Scientist: The target is an effector binding domain-containing protein from Bacteroidota: MQKIQVPAKYIIGIAIRTTNQNEQSALDIPQLWNDFHTQQIQAKIPAKRSEDIYAIYTDYESDFTAAYTTIIGCEVETLAEIPEGMVGHIIPSGSYTKIDVRGNLLENIVLHAWVKIWNSPNLERTYTSDFEVYGPKAQNPLQAEVALYLATTSC

The starting design is a 63-residue minibinder: MSRRKRRLVRELARRLGADSVEVALDDPDSDNVYALLRRDGYFLVVQVYPDGSYIVYAALRAR

A model of the two together, with the target as the first chain:
């Protein structure tokens, strides 16, 4: 784990409101990924800064036990032109805890990392925006590296 | 992995119009079947249920 300062990031993507209660997010988040592919969202996002895919968890009602919004999209230069059916979001500038998750995506390594986070009450989470970055190191799903950024207090 | 689980993955891939099944594996401790499909320039990381339904854990651009 590594504390890091992240500048604000403009994101355009598709979103869904969900909760971890009754395993609802285990249905909603995969559906959002499927929609991202079938609707060719990555190709339709304008003014992308990169082809990196961002999965964002934000607008928390309180903490990870209550409702929140999931967004899948890309970092963009501007929020001036948001395609119909998409949303814009600003990942706030601030202090984040970076966690590098490595392995075979078929083994649910990202979910396992989140389970560890949920069981770590000392992380001092702020519940602004948390995000996963699927960049060049995630291009081989069988041997991927995914960066998790967890909003935490600056210390 | 059993013949039944392999057939399940092949049938899903056909239904989705996938170009190929890159990898399929099961969790020896459960009924879970996982697969990496290629479709329209993407890798799809999926879980397949015994009834043929599925979920997508990630959709990542493939080369």
């Amino acid at each position: 784990m590594q504390k890091i300062q992240v500048p604000a990031k403009y994101i355009i993507g598709i979103a869904i409101r969900t909760t971890n209660q009754n395993e609802q997010s285990a249905l909603d988040i995969p559906q959002l990924w499927n929609d991202f592919h079938t609707q060719q969202i990555q190709a339709k996002i304008p003014a992308k800064r990169s082809e990196d895919i961002y999965a964002i968890y934000t607008d928390y009602e309180s903490d990870f036990t209550a409702a929140y919004t999931t967004i899948i999209g890309c970092e963009v230069e501007t929020l001036a032109e948001i395609p119909e059916g998409m949303v814009g979001h600003i990942i706030p500038s601030g202090s984040y805890t970076k966690i590098d998750v490595r392995g075979n995506l078929l083994e649910n390594i990202v979910l396992h990392a989140w389970v560890k986070i949920w069981n770590s009450p000392n992380l001092e989470r702020t519940y602004t925006s948390d995000f996963e970055v699927y960049g060049p190191k995630a291009q081989n799903p069988l041997q991927a590296e995914v960066a998790l950024y967890l909003a935490t207090t600056s210390c | 992995m059993s013949r039944r689980k392999r057939r399940l993955v092949r049938e899903l891939a056909r239904r989705l119009g996938a170009d190929s099944v890159e990898v399929a594996l099961d969790d020896p401790d459960s009924d879970n079947v996982y697969a990496l499909l290629r479709r329209d320039g993407y890798f799809l990381v999926v879980q397949v249920y015994p009834d043929g339904s599925y979920i997508v854990y990630a959709a990542l651009r493939a080369r």

How does it sit on the target?

Colleague: It presents a face of beta strands. Binder V23, L25, Y34, L36 and V45 gather around target loop residue L106, while binder Y42, L44 and the fourth strand lie along the helical stretch from target P30 to Q42. These structures and all the outcomes are computed predictions, with no experimental test behind them.

Scientist: Should R39V go into the affinity-maturation round?

Colleague: Yes, it is predicted to boost binding. Binder R39, on strand two, only grazes target H37, whereas valine rests against it and makes a backbone hydrogen bond. A compact, strand-favoring residue may let the backbone settle closer. This design becomes the parent sequence.

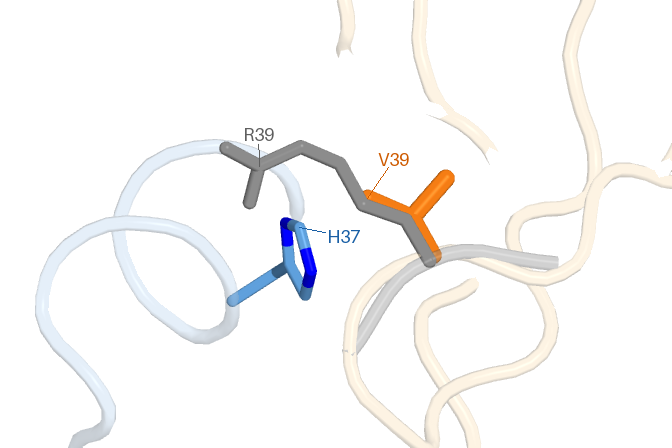
R39V beside target H37, with the old side chain gray, the new one orange and the target blue. The close-ups each come from a single predicted structure, whose polar contacts are dashed; some don't hold up in repeat predictions, and the text doesn't count them.

Scientist: If the L44E variant were made, would it lose grip?

Colleague: Yes, its predicted grip loosens sharply. Binder L44, on strand three, lies against target H37, and with glutamate no reliable bound arrangement emerges. Burying a charge there is probably costly.

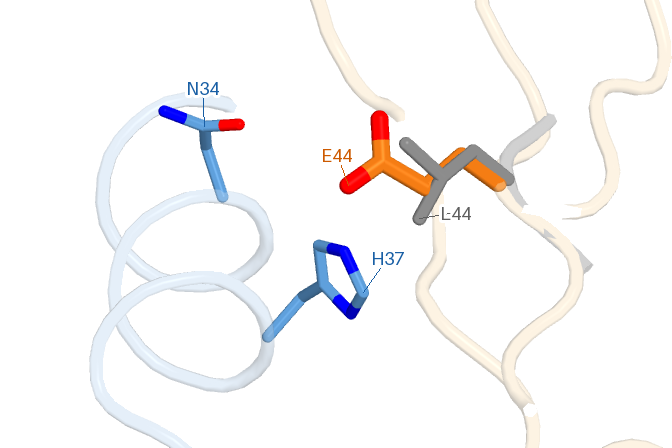
L44E with target N34 and H37.

Scientist: Does A59V leave affinity intact?

Colleague: No, predicted affinity drops steeply. Binder A59, on strand four, brushes target W33, F36, H37 and I53. The valine design cannot be placed with confidence, which suggests too little room for a branched side chain.

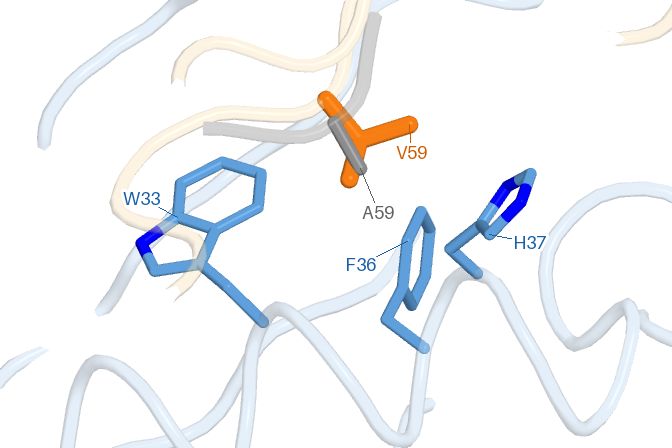
A59V with target W33, F36 and H37.

Scientist: In the model, does A58L tighten or loosen the complex?

Colleague: It loosens it greatly. Leucine keeps alanine's contact with target W33 and reaches L105 and Y134, but binder V45 loses target L105 and binder V56 loses target W33. The added bulk seems to displace its neighbors.

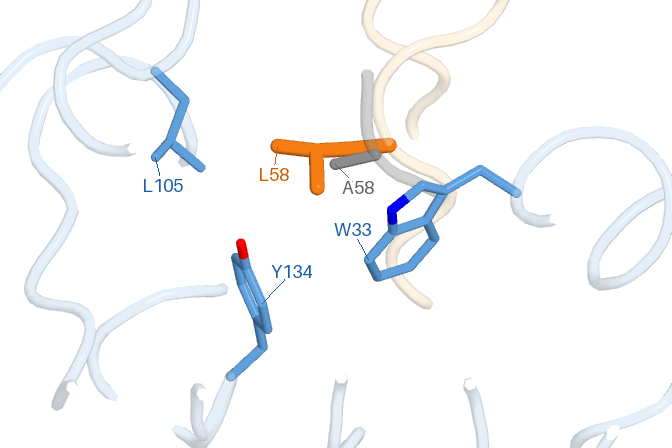
A58L with target W33, L105 and Y134.

Scientist: Would ordering Y57F with L60M give me a better binder?

Colleague: No, a much worse one is predicted. Binder Y57 has a backbone hydrogen bond to target W33 and touches N108, while binder L60 meets target W33 and Y134. Removing the hydroxyl and introducing flexible methionine leaves the docking uncertain, and neither mutation can be blamed alone.

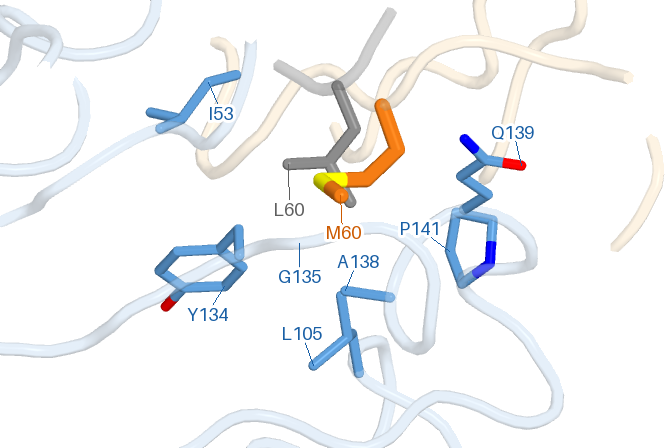
L60M amid target residues including I53, L105, Y134 and P141.

Scientist: Should L36G go into the maturation round?

Colleague: No, it is expected to undermine binding severely. Binder L36, on strand two, nestles among target L106, P141 and L142. Glycine yields no convincing complex, plausibly because it empties a hydrophobic cluster and makes the strand floppier.

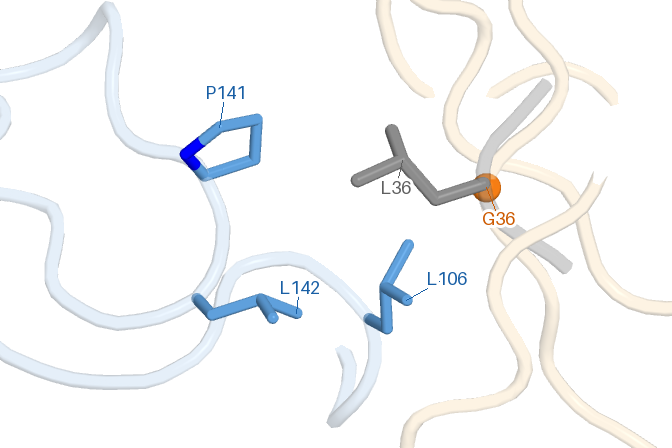
L36G with target L106, P141 and L142.

Scientist: Would an L60V variant lose grip?

Colleague: Yes, its modelled grip loosens. Valine keeps target Y134 but loses W33, apparently lacking leucine's reach. A hydrogen bond appears between binder Y54 and target N34 without making up the difference.

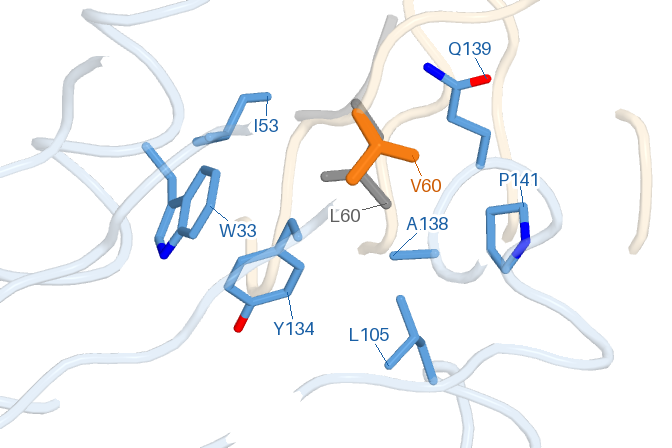
L60V amid target residues including W33, I53 and Y134.

Scientist: Does L60W preserve affinity?

Colleague: No, computed affinity falls a long way. Where leucine fits against target W33 and Y134, tryptophan gives no dependable binding mode. Taken with valine, this suggests a space suited to leucine's size and shape.

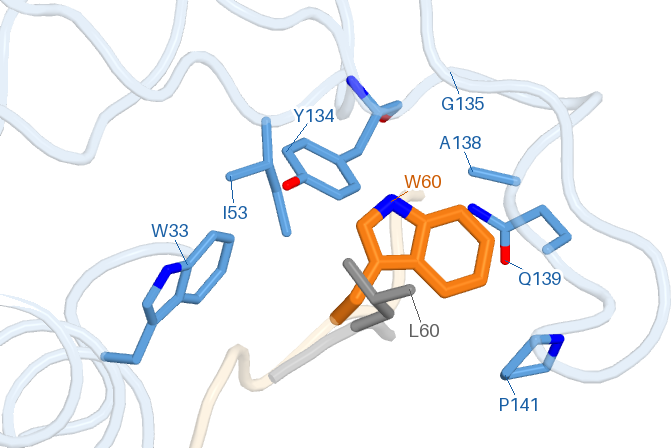
L60W laid onto the parent's pose, near target residues including W33 and Y134.

Scientist: Does F43V with V45E tighten or loosen the modelled complex?

Colleague: It loosens it drastically. On strand three, binder F43 contacts target P141, and binder V45 contacts target L105 and L106. The variant has no well-defined placement. A charge among leucines and the loss of an aromatic ring could both contribute.

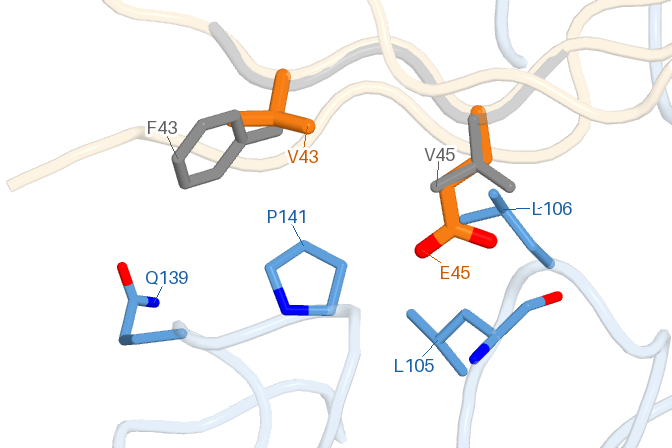
F43V and V45E laid onto the parent's pose, with target L105, L106, Q139 and P141.

Scientist: Would ordering S30D get me a better binder?

Colleague: No, a roughly equivalent one is predicted. Neither serine nor aspartate in this binder loop makes lasting contact with the target, which probably explains the indifference. The parent sequence keeps S30.

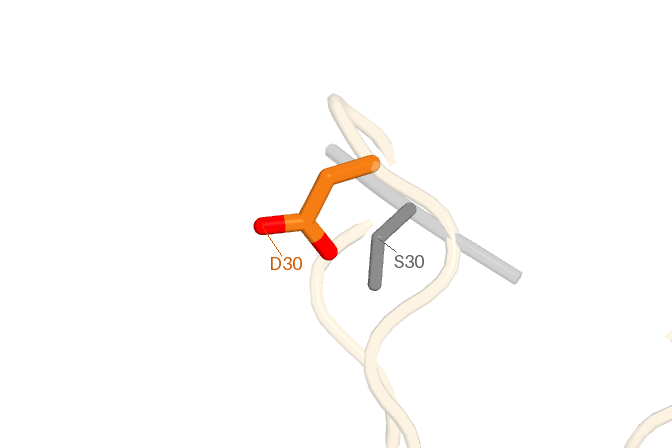
S30D, with no target residue close enough to draw.

Scientist: Does Y54D belong in the maturation round?

Colleague: No, it is predicted to weaken binding greatly. Binder Y54 only skims target N34, so its contacts hardly explain why the aspartate design finds no clear seat. Aspartate's poor strand propensity might unsettle strand four.

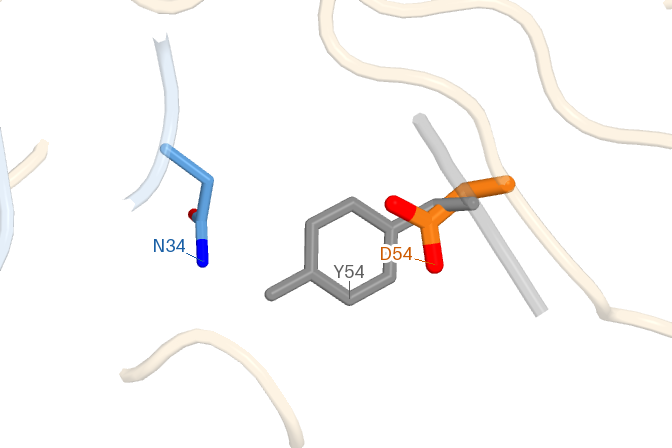
Y54D with target N34.

Scientist: If Y42I were made, would it lose grip?

Colleague: Yes, the predicted grip slackens. Isoleucine still leans on target H37 but cannot make tyrosine's hydrogen bond to target Q42, a likely cause. New contacts from binder R61 to target E51 and binder R63 to target Q139 do not compensate.

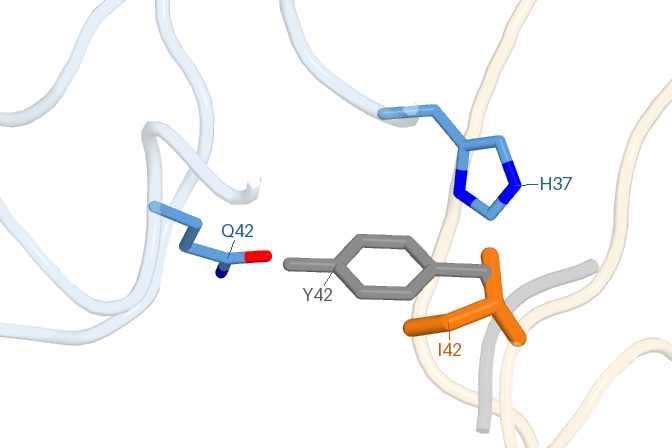
Y42I with target H37 and Q42.

Scientist: Does I55L leave affinity where it is?

Colleague: No, predicted affinity rises substantially. Both isomers touch target P30, but now binder Y57 also meets that proline, and binder Y54 hydrogen-bonds to target N34. Moving the branch away from the backbone may seat strand four better. I55L joins R39V in the parent sequence.

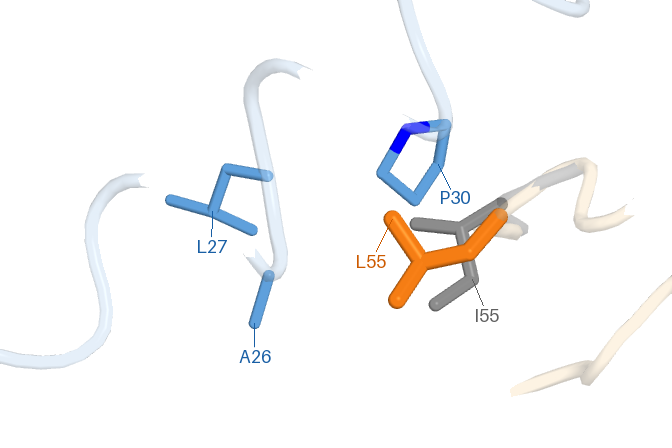
I55L with target A26, L27 and P30.

Scientist: In the model, does V56I with A58F tighten or loosen the complex?

Colleague: It loosens it considerably. Binder F58 spreads across target W33, L105, V110 and Y134, and binder A59 and L60 gain target H37 and W33, respectively. However, binder I56 loses target W33, binder V39 lets go of target H37, and binder Y54 loses its bond to target N34. As with A58L, bulk may shift the sheet, though the two mutations' effects are not separated.

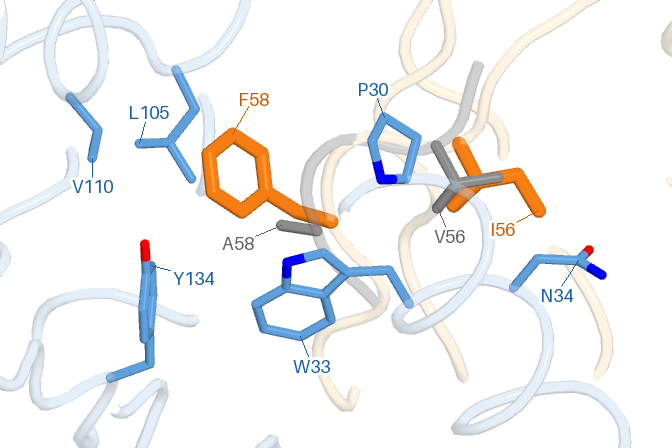
V56I and A58F amid target residues including W33, N34, L105 and Y134.

Scientist: Would ordering L25I with Y34P give me a better binder?

Colleague: Yes, a better one is predicted. On strand one, binder I25 retains target L106. On strand two, binder P34 has only a glancing contact with that leucine and gives up tyrosine's hydrogen bond to target N108, while binder L55 gains target L27. These contacts don't readily explain the gain, and neither mutation can take sole credit. Both enter the parent sequence.

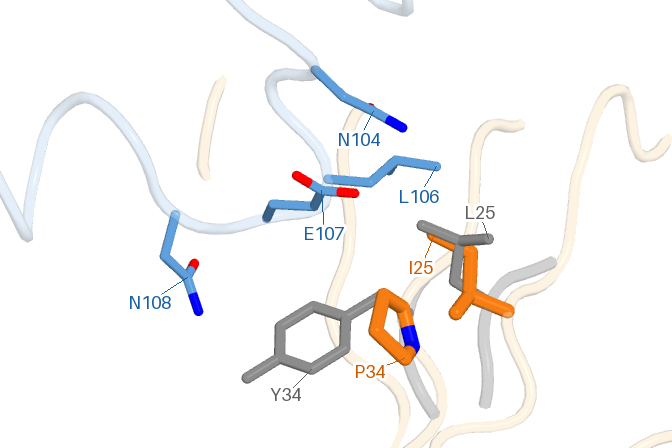
L25I and Y34P with target N104, L106, E107 and N108.

Scientist: Should Y42T with L44Y go into the maturation round?

Colleague: No, the pair is expected to damage binding badly. Binder Y42 and L44 both rest on target H37, with the tyrosine also bonding to target Q42, and the variant has no trustworthy fit. Threonine may be too short, the new tyrosine too large, or both.

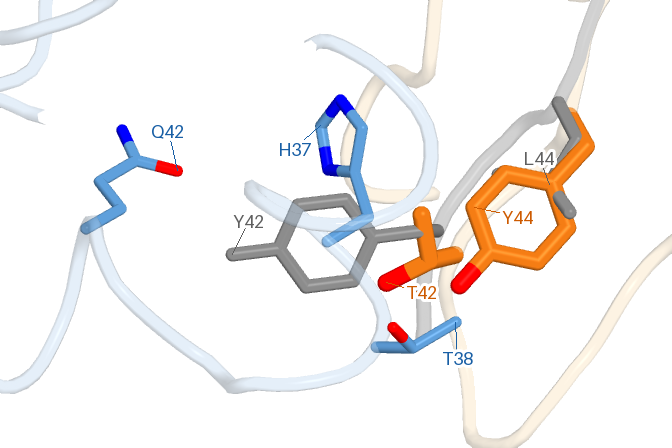
Y42T and L44Y with target H37, T38 and Q42.

Scientist: Which design comes out best overall?

Colleague: The one carrying L25I, Y34P, R39V and I55L, which has a confidently modelled interface and is predicted to bind far better than the start: MSRRKRRLVRELARRLGADSVEVAIDDPDSDNVPALLRVDGYFLVVQVYPDGSYLVYAALRAR

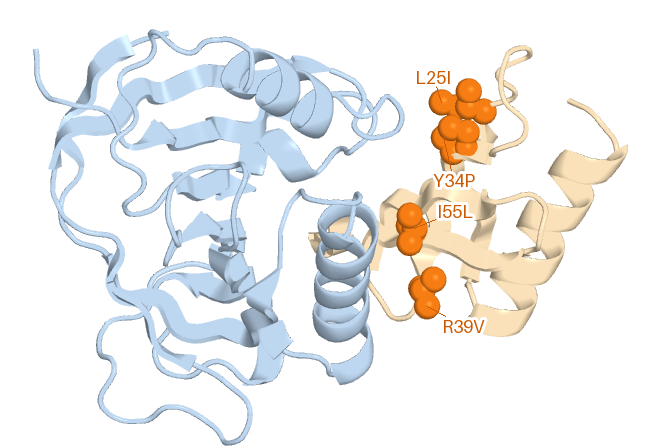
The final complex, with the target pale blue, the binder pale orange and the side chains of L25I, Y34P, R39V and I55L as orange spheres.

Scientist: So what does this target want from a binder?

Colleague: The predictions favor a closely fitted, mostly hydrophobic sheet. Binder V23, I25, L36, F43 and V45 supply nonpolar side chains to the target loop patch of L105, L106, P141 and L142. Around target H37, they favor compact binder V39, aliphatic L44 and a tyrosine at 42 that can hydrogen-bond to target Q42.

On strand four, they favor binder Y54 bonding to target N34, leucine at 55 against target L27 and P30, binder V56 and the backbone bond of Y57 at target W33, and leucine at 60 against target Y134. Binder positions 58 and 59 appear best left as alanine.

They argue against acidic residues on these contacting strands, removing the side chain of binder L36, and adding bulk that wins local contacts at its neighbors' expense.